# Substitutions in a minibinder against an RNA methyltransferase

Methionine was the signature residue of this site, recurring across its strands and loops among phenylalanines, arginines and lysines. The target was an RNA methyltransferase from the Bacteroidota/Chlorobiota group, possibly a single domain of it, and the binder was a helical minibinder of 94 residues. Nothing was measured in a lab: all structures and outcomes were computed.

Target sequence: MAYDELFADRVANTLTGLGATYDTRKMMGGLVFMVRGNMCVGVATDKETGEHRLMARIGRAAEEATRSRPGQREMAFTGRKMKDFVFVYPEGTDREEDLTFWVQSALDFVAELPPK

Starting design: DLSGKSDKELLFIFAYVIRELVAGDEDLKKDFDELFGALYYNREKVRRERDKYGAMQDFYQAVLDAAAEQDPENAEKIRQALEALDLLIERIRQ

This is the structural model for those sequences.
């Protein structure tokens, strides 16, 4: 298991504070929060730096609009960019208002998806 | 037309493409091996744990979409792999 439990608790509390009901699943080397059966956000530890990072499913438009926010990084695997997703590193999640921004953005996107 | 393919044929059409895409990432390989094993050996688990396998499906659909957009030469094969996964999951859930 490769995620920071305190950070996961912060994410869970943020989801609850925004009125979301969620489940969790161990995936992608970390913990993924599911909302209405859809991936919403996830947490994992970056294996190279040891930093916790947020994965946020915010959609293509929000990914593009948030590129200048501190800590936002593209999510890519083997050189392939995942346009609906971002990673957010601690400089973008350390403040509670910033973490809330990312989690709300993900909830907004997932709300448009069919429940599963 | 994939509708005439068996469930195993659909699985291997999907697996052939995704295996190369995840080869360089140990966490994604592990997730893929779990998904493949469930689809091949334990379809009741796929039905029962809908949220988990739905999340894996969503993720690998996103991976395949990104791959098709960035590789026009193989885009049709990649889109076919996406269709194969979708159809297979639909059949399992019926």
């Amino acid at each position: 298991m490769a995620y920071d439990e305190l950070f996961a608790d912060r994410v869970a509390n943020t989801l609850t504070g925004l009125g979301a009901t969620y489940d969790t699943r161990k995936m992608m080397g970390g913990l993924v929060f599911m909302v209405r059966g859809n991936m919403c956000v996830g947490v994992a530890t970056d294996k190279e730096t040891g930093e916790h990072r947020l994965m946020a499913r915010i959609g293509r438009a929000a990914e593009e609009a948030t590129r200048s926010r501190p800590g936002q990084r593209e999510m890519a695997f083997t050189g392939r960019k995942m346009k609906d997703f971002v990673f957010v590193y601690p400089e973008g999640t350390d403040r509670e208002e910033d973490l809330t921004f990312w989690v709300q953005s993900a909830l907004d996107f997932v709300a448009e998806l069919p429940p599963k | 037309d994939l509708s005439g393919k068996s469930d195993k044929e659909l699985l291997f059409i999907f697996a052939y493409v995704i295996r190369e895409l995840v080869a360089g990432d140990e966490d994604l390989k592990k997730d893929f091996d779990e998904l493949f094993g469930a689809l091949y050996y334990n379809r009741e688990k796929v039905r029962r744990e809908r949220d988990k396998y739905g999340a894996m499906q969503d993720f690998y659909q996103a991976v395949l979409d990104a791959a098709a957009e960035q590789d026009p030469e193989n885009a049709e094969k990649i889109r076919q792999a996406l269709e194969a996964l979708d159809l297979l999951i639909e059949r399992i859930r019926q």

Each variant was made from the best design so far, called the reference, and compared with it.

## 1. Lys52→Leu/Gly54→Ser

The Lys52→Leu/Gly54→Ser variant outperformed the starting design in predicted binding. On binder helix 4, leucine lay against target Arg25 as lysine had, plausibly without the repulsion between two positive charges. Ser54 rested on target Lys116, which glycine had only grazed, and binder Val63 gained contact with target Phe77. Neither substitution was isolated, and both entered the reference.

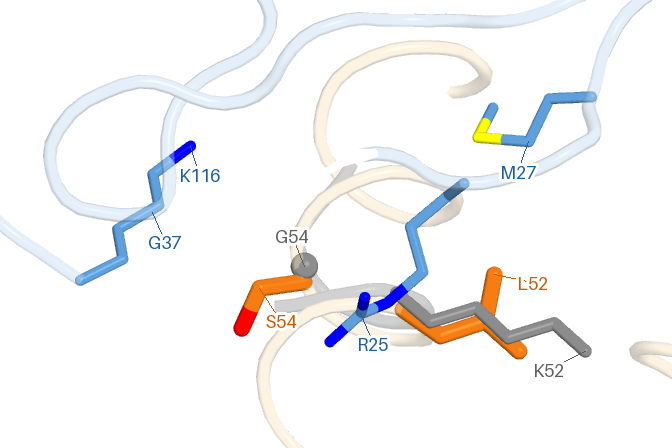
Lys52→Leu/Gly54→Ser, with old side chains in gray, new ones in orange, and target Arg25, Met27, Gly37 and Lys116 in blue. Dashes in these pictures mark polar contacts in a single prediction; some don't hold up in repeat predictions, and the text doesn't count them.

## 2. Glu26→Leu/Val63→Leu/Ala66→Tyr

The computed effect of Glu26→Leu/Val63→Leu/Ala66→Tyr on binding was strongly negative, and the binder could not be placed reliably. Glu26, on helix 2, had made no lasting contact. On helix 4, Val63 had sat against target Phe77 and Met82, while Ala66 had skimmed target Arg80 through Met82. Larger side chains may have crowded that loop.

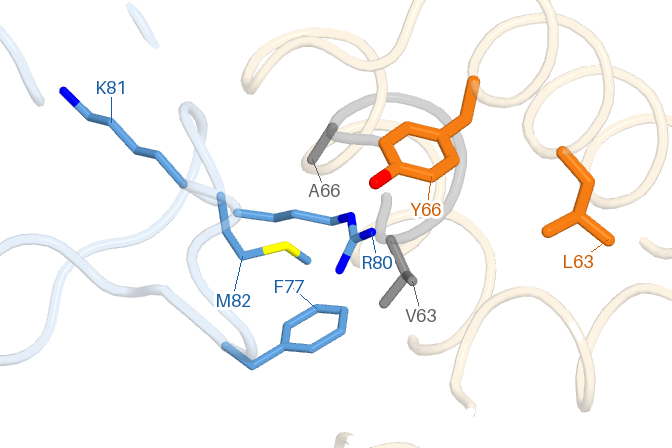
Ala66→Tyr and Val63→Leu, overlaid on the reference pose near target Phe77, Arg80 and Met82.

## 3. Asp27→Gly/Asp58→Ala

The model indicated that Asp27→Gly/Asp58→Ala greatly weakened the interface, leaving no dependable pose. Binder Asp27 had touched target Met28 and Gly29 and formed a salt bridge with target Lys47, while binder Asp58 had bridged to target Arg57 and Lys116. Removing both carboxylates probably cost the binder much of its charge pairing.

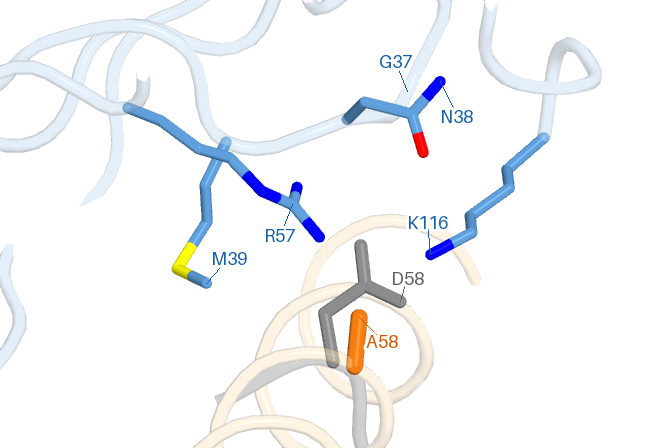
Asp58→Ala, overlaid on the reference pose near target Arg57 and Lys116.

## 4. Asp31→Ile/Asp58→Trp/Val63→Phe

With Asp31→Ile/Asp58→Trp/Val63→Phe applied, predicted binding was sharply reduced, and the binder's position became uncertain. An isoleucine side chain could not reproduce the hydrogen bond from Asp31 to the backbone of target Met28, nor tryptophan the salt bridges of Asp58. Phenylalanine may also have been too bulky beside target Phe77.

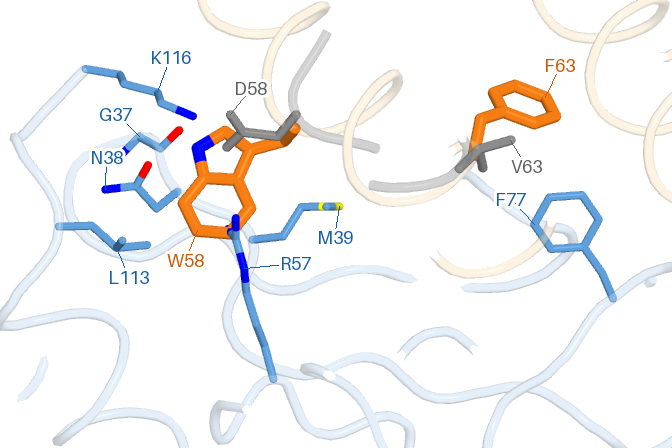
Asp58→Trp and Val63→Phe, overlaid on the reference pose near target Arg57, Phe77 and Lys116.

## 5. Ala66→Trp/Glu69→Trp

Once Ala66→Trp/Glu69→Trp was introduced, the modelled interaction weakened severely, and no convincing complex emerged. Binder Glu69 had paired with target Arg60 and Lys83, a role a neutral ring could not fill. Position 66 again received a large aromatic where the target loop may have left little room.

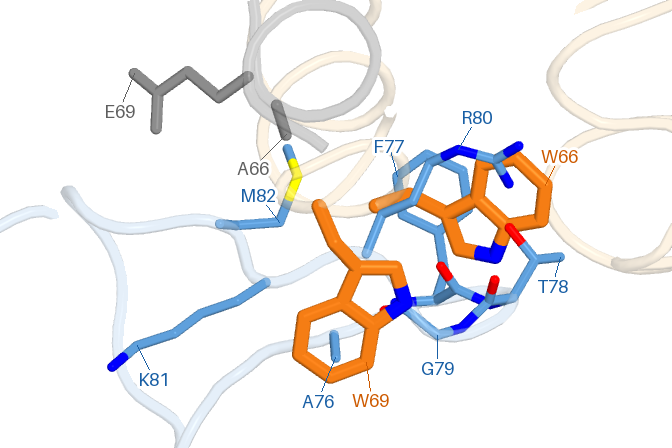
Ala66→Trp/Glu69→Trp, overlaid on the reference pose along target Ala76 through Met82.

## 6. Leu28→Met/Glu69→Tyr

The Leu28→Met/Glu69→Tyr variant fell far short of the reference in predicted binding and had no trustworthy pose. Binder Leu28, on helix 2, had nestled against target Met28 and Phe77. Methionine preserved its hydrophobic character, so the lost charge at binder position 69 was the more obvious suspect, though the two effects were not separated.

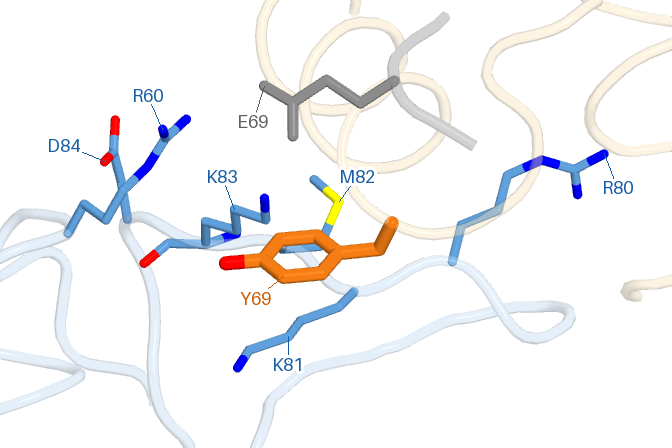
Glu69→Tyr, overlaid on the reference pose near target Arg60 and Lys83.

## 7. Asp51→Ser/Ala55→Gly/Asn74→Glu

The effect of Asp51→Ser/Ala55→Gly/Asn74→Glu on predicted binding was positive. Binder Asp51 had bridged to target Arg25 but also sat near the like charge of target Asp23, and serine gave up both interactions. On helix 5, Glu74 formed a salt bridge with target Arg80, where asparagine had lacked a regular partner. Gly55 only brushed target Met27, Met34 and Met39, whereas alanine had pressed on the first two, and binder Val63 lost target Phe77. Better electrostatics may have outweighed the looser packing. All three substitutions were carried forward.

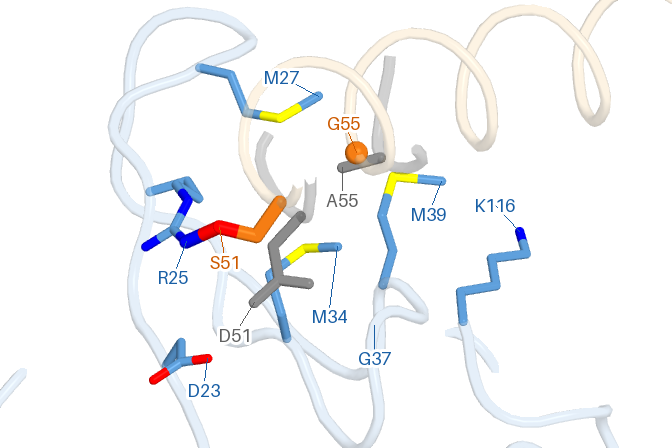
Asp51→Ser and Ala55→Gly beside target Asp23, Arg25, Met27 and Met34.

## 8. Leu21→Phe/Phe59→Asp/Glu69→Pro

According to the model, Leu21→Phe/Phe59→Asp/Glu69→Pro badly weakened the interface, and the docking was unresolved. Binder Phe59 had lain among target Met28, Met39, Phe77 and Met82, a costly place to bury a carboxylate. Proline removed the salt bridges of Glu69 and may have distorted helix 4. Any effect of enlarging Leu21, on helix 1 beside target Arg80, was obscured.

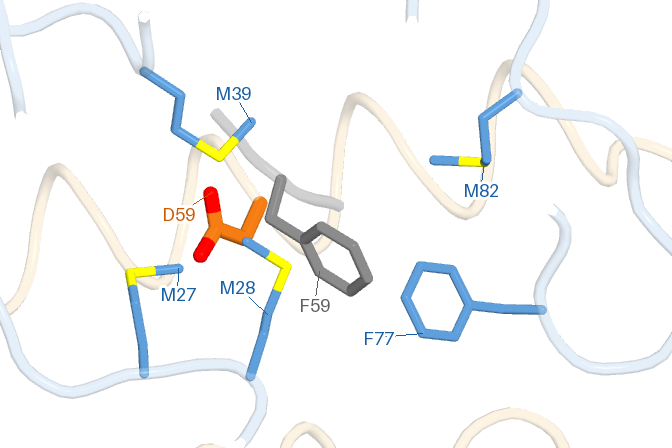
Phe59→Asp, overlaid on the reference pose among target Met28, Met39, Phe77 and Met82.

## 9. Glu26→Leu/Asp31→Pro/Phe59→Leu

With Glu26→Leu/Asp31→Pro/Phe59→Leu in place, binding was expected to be much reduced. Leu59 kept only target Met28 from the cluster that the ring had reached. Pro31 lost both the contact with target Met27 and the hydrogen bond to the target backbone, while binder position 26 stayed disengaged. The losses at either 31 or 59 could have explained the decline.

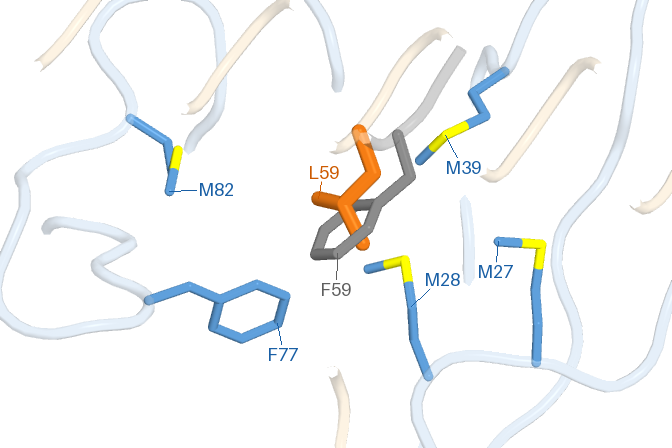
Phe59→Leu with target Met28, Met39, Phe77 and Met82.

## 10. Asp31→Glu/Asp58→Ser

After Asp31→Glu/Asp58→Ser was introduced, the predicted interaction weakened greatly. Glu31 retained its hydrogen bond to the backbone of target Met28. Ser58, however, offered only a hydrogen bond to target Arg57, where aspartate had made salt bridges with target Arg57 and Lys116 and a hydrogen bond to the backbone of target Met39. That exchange seemed the likelier cause, and a new contact between binder Ser54 and target Gly37 did not compensate.

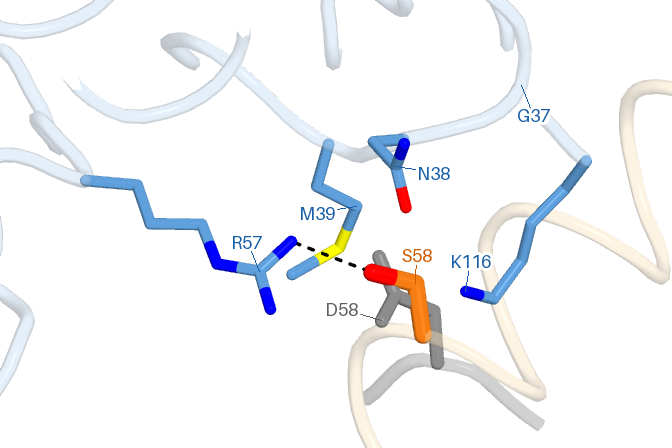
Asp58→Ser beside target Met39, Arg57 and Lys116.

## 11. Asp25→Glu/Phe59→Gly

The Asp25→Glu/Phe59→Gly variant underperformed the reference in computed binding by a wide margin, with no reliable placement. Asp25, in a binder loop, had only grazed target Phe77. Glycine at binder position 59 removed the entire ring from the target's methionine cluster, probably leaving a cavity.

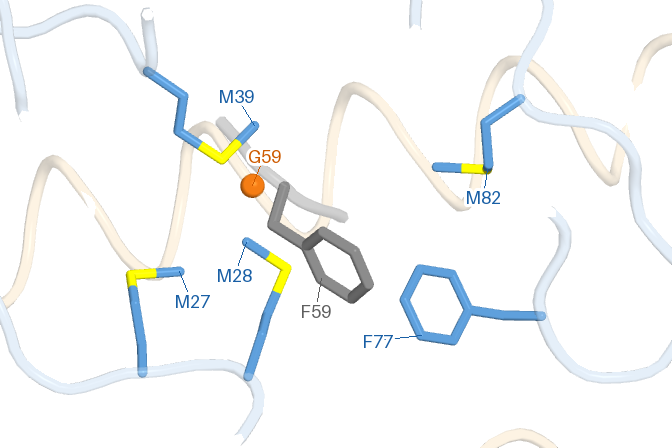
Phe59→Gly, overlaid on the reference pose among target Met28, Met39, Phe77 and Met82.

## 12. Asp27→Ser/Leu28→Gln/Glu69→Trp

The modelled effect of Asp27→Ser/Leu28→Gln/Glu69→Trp on binding was heavily negative. Ser27 traded the salt bridge with target Lys47 for a hydrogen bond to its backbone, Gln28 kept target Phe77 but lost target Met28, and Trp69 found no stable partner. The binder shifted, bringing its Leu21 onto target Phe77. Lost charge pairs and a more polar helix 2 may both have contributed.

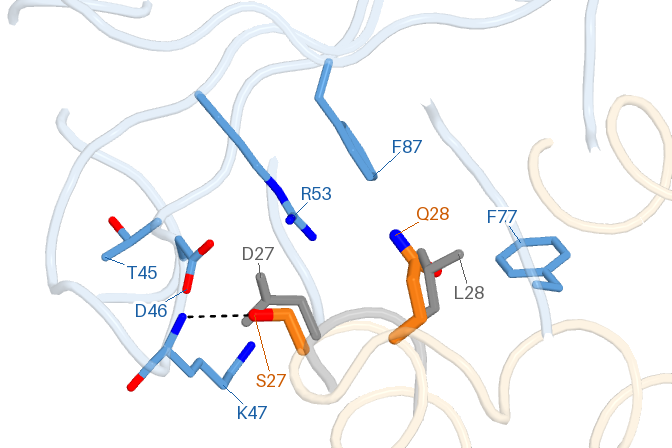
Asp27→Ser and Leu28→Gln near target Lys47 and Phe77, with the old binder overlaid on the new pose.

## 13. Leu21→Val/Gly55→Glu

The model indicated that Leu21→Val/Gly55→Glu strengthened the interface. Where glycine had hardly reached the target, Glu55 lay along target Met34, Asn38 and Met39, hydrogen-bonded to the Met39 backbone, and formed salt bridges with target Arg57 and Lys116. It took over Met39 and Arg57 from binder Asp58, which kept only Lys116. Glutamate plausibly suited this spot because its methylenes could cover methionine while its charge reached the basic residues.

Val21 stayed against target Arg80 and added a backbone hydrogen bond to it. Elsewhere, binder Asp25 settled on target Phe77, binder Glu49 paired with target Arg25, and binder Ser51 hydrogen-bonded to the backbone of target Lys116. Both substitutions joined the reference, their separate contributions unknown.

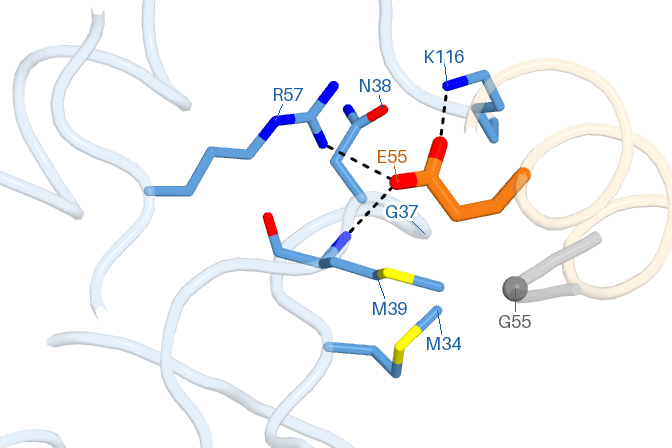
Gly55→Glu beside target Met34, Asn38, Met39, Arg57 and Lys116.

## 14. Asp27→Glu/Val63→Ile/Gln70→Glu

With Asp27→Glu/Val63→Ile/Gln70→Glu applied, predicted binding was roughly maintained. Glu27 reproduced the contacts of aspartate, including the salt bridge with target Lys47. Ile63 held target Met82 but lost target Phe77, and Glu70 remained against target Arg80 without glutamine's hydrogen bond. These modest changes appeared tolerable together, and the reference was retained.

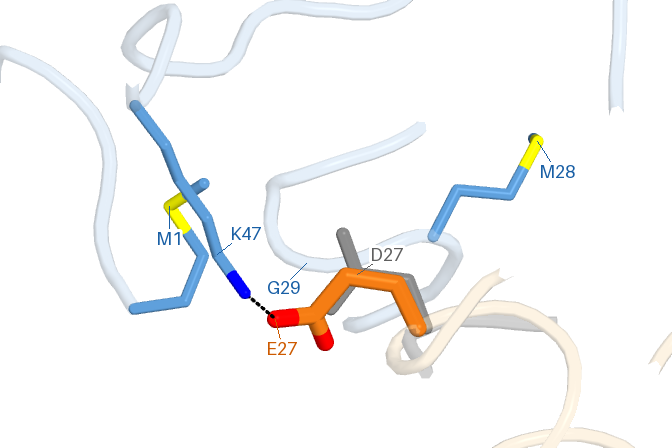
Asp27→Glu beside target Met28, Gly29 and Lys47.

## 15. Phe59→Ile/Val63→Ile

Once Phe59→Ile/Val63→Ile was introduced, the computed interaction weakened. Ile59 kept target Met28 and Met39 and gained target Phe77, but lost target Met82 and Phe85. Binder Asp58 recovered its earlier bonds, while the recently gained contacts of binder Asp25, Glu49 and Ser51 disappeared. Ile63 behaved as it had in variant 14, which pointed to the missing ring as the cause.

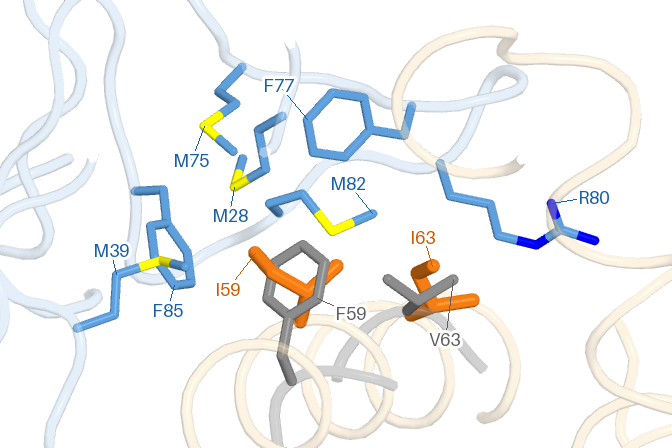
Phe59→Ile/Val63→Ile among target Met28, Met39, Phe77, Met82 and Phe85.

## 16. Asp25→Glu/Phe59→Ile

The Asp25→Glu/Phe59→Ile variant trailed far behind the reference in predicted binding. Glu25 added contact with target Thr78, including a hydrogen bond to its backbone, but Ile59 reached only target Met28 and Met39. Binder Val21, Glu49 and Ser51 each lost an interaction too. Poorer coverage of the hydrophobic patch may have made this drop steeper than in variant 15.

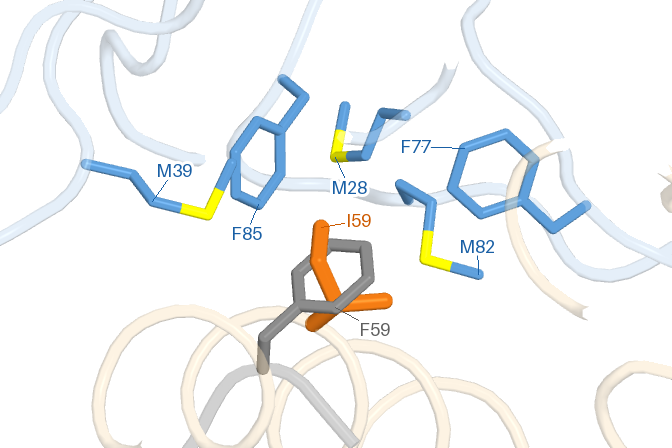
Phe59→Ile with target Met28, Met39, Phe77, Met82 and Phe85.

## 17. Asp58→Asn/Phe59→Arg

The predicted effect of Asp58→Asn/Phe59→Arg on binding was severely negative, and no credible arrangement was found. Asparagine lacked the charge that had paired Asp58 with target Lys116. Arginine would have pushed a positive charge into the methionine cluster, on an already basic surface. Both changes probably worked against the site's chemistry.

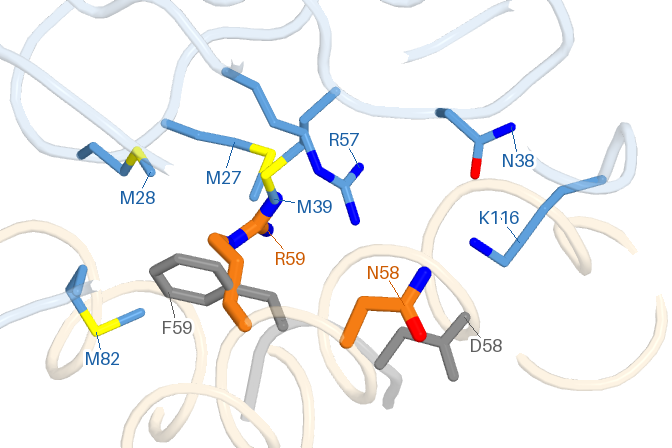
Asp58→Asn/Phe59→Arg, overlaid on the reference pose near target Met28, Met39, Arg57 and Lys116.

## 18. Asp25→Glu/Asp27→Glu/Gln70→Glu

In the model, Asp25→Glu/Asp27→Glu/Gln70→Glu left the interface about as strong as before. Glu25 again bonded to the backbone of target Thr78, but Glu27 this time missed target Lys47, and Glu70 lacked the hydrogen bond to target Arg80. Gains and losses may have cancelled, and the reference was unchanged. The tolerance of Glu25 here further implicated Ile59 in variant 16.

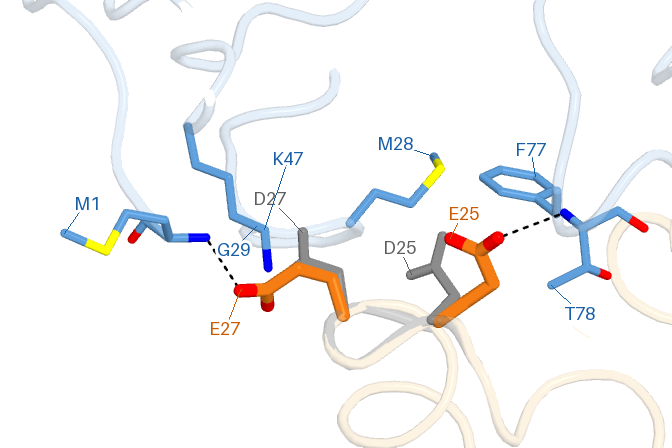
Asp25→Glu and Asp27→Glu near target Met28, Lys47, Phe77 and Thr78.

## 19. Leu52→Gln/Asp58→Gln

With Leu52→Gln/Asp58→Gln applied, expected binding was greatly reduced. Gln52 scarcely reached target Arg25, on which leucine had rested, and Gln58 exchanged the salt bridge with target Lys116 for a hydrogen bond to target Arg57. Binder Glu49 and Ser51 also let go of target Arg25 and Lys116, respectively, suggesting that this whole end of helix 4 had loosened.

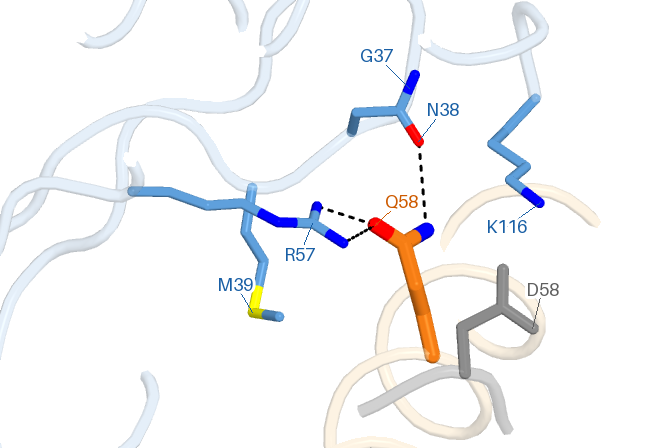
Asp58→Gln beside target Met39, Arg57 and Lys116.

## The final design

Variant 13 was the best overall, with a confidently modelled interface and far better predicted binding than the start. It carried Leu21→Val/Asp51→Ser/Lys52→Leu/Gly54→Ser/Ala55→Glu/Asn74→Glu, position 55 having passed through glycine.

Final sequence: DLSGKSDKELLFIFAYVIREVVAGDEDLKKDFDELFGALYYNREKVRRERSLYSEMQDFYQAVLDAAAEQDPEEAEKIRQALEALDLLIERIRQ

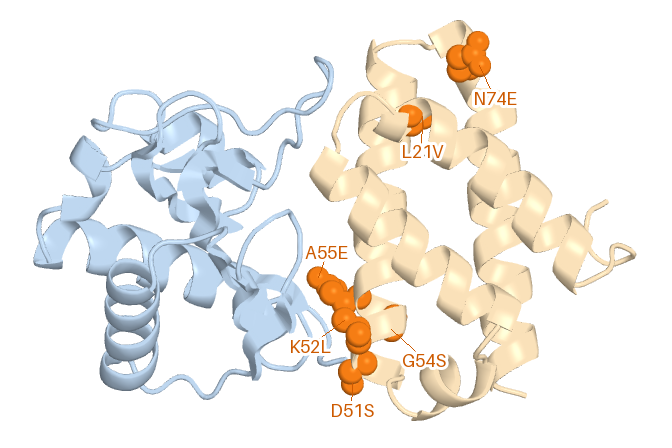
The final complex, with the target in pale blue, the binder in pale orange, and side chains that differ from the start as orange spheres.

## What the target wanted from a binder

The predictions favored a hydrophobic center surrounded by acidic side chains. Binder Phe59 supplied the center, against target Met28, Met39, Met82 and Phe85, supported by binder Leu28 and Val63 on target Phe77. Every variant that replaced the ring fared worse, even with leucine or isoleucine, although each also carried other substitutions.

Around it, the favored design paired binder Glu55 with target Arg57 and Lys116, and binder Asp58, Asp27 and Glu69 with target Lys116, Lys47 and Lys83, respectively. Glutamate was also tolerated at binder position 27, and binder Asp31 provided a hydrogen bond to the target backbone. Neutral Ser51 and Leu52 on the binder appeared to suit the mixed charges of target Asp23 and Arg25, while compact Val21 and Ala66 on the binder lay against target Arg80.

The predictions disfavored variants that shrank or charged binder position 59, removed the acid at 27, 31, 58 or 69, put large aromatics at 63 or 66, or placed proline in the contacting helices.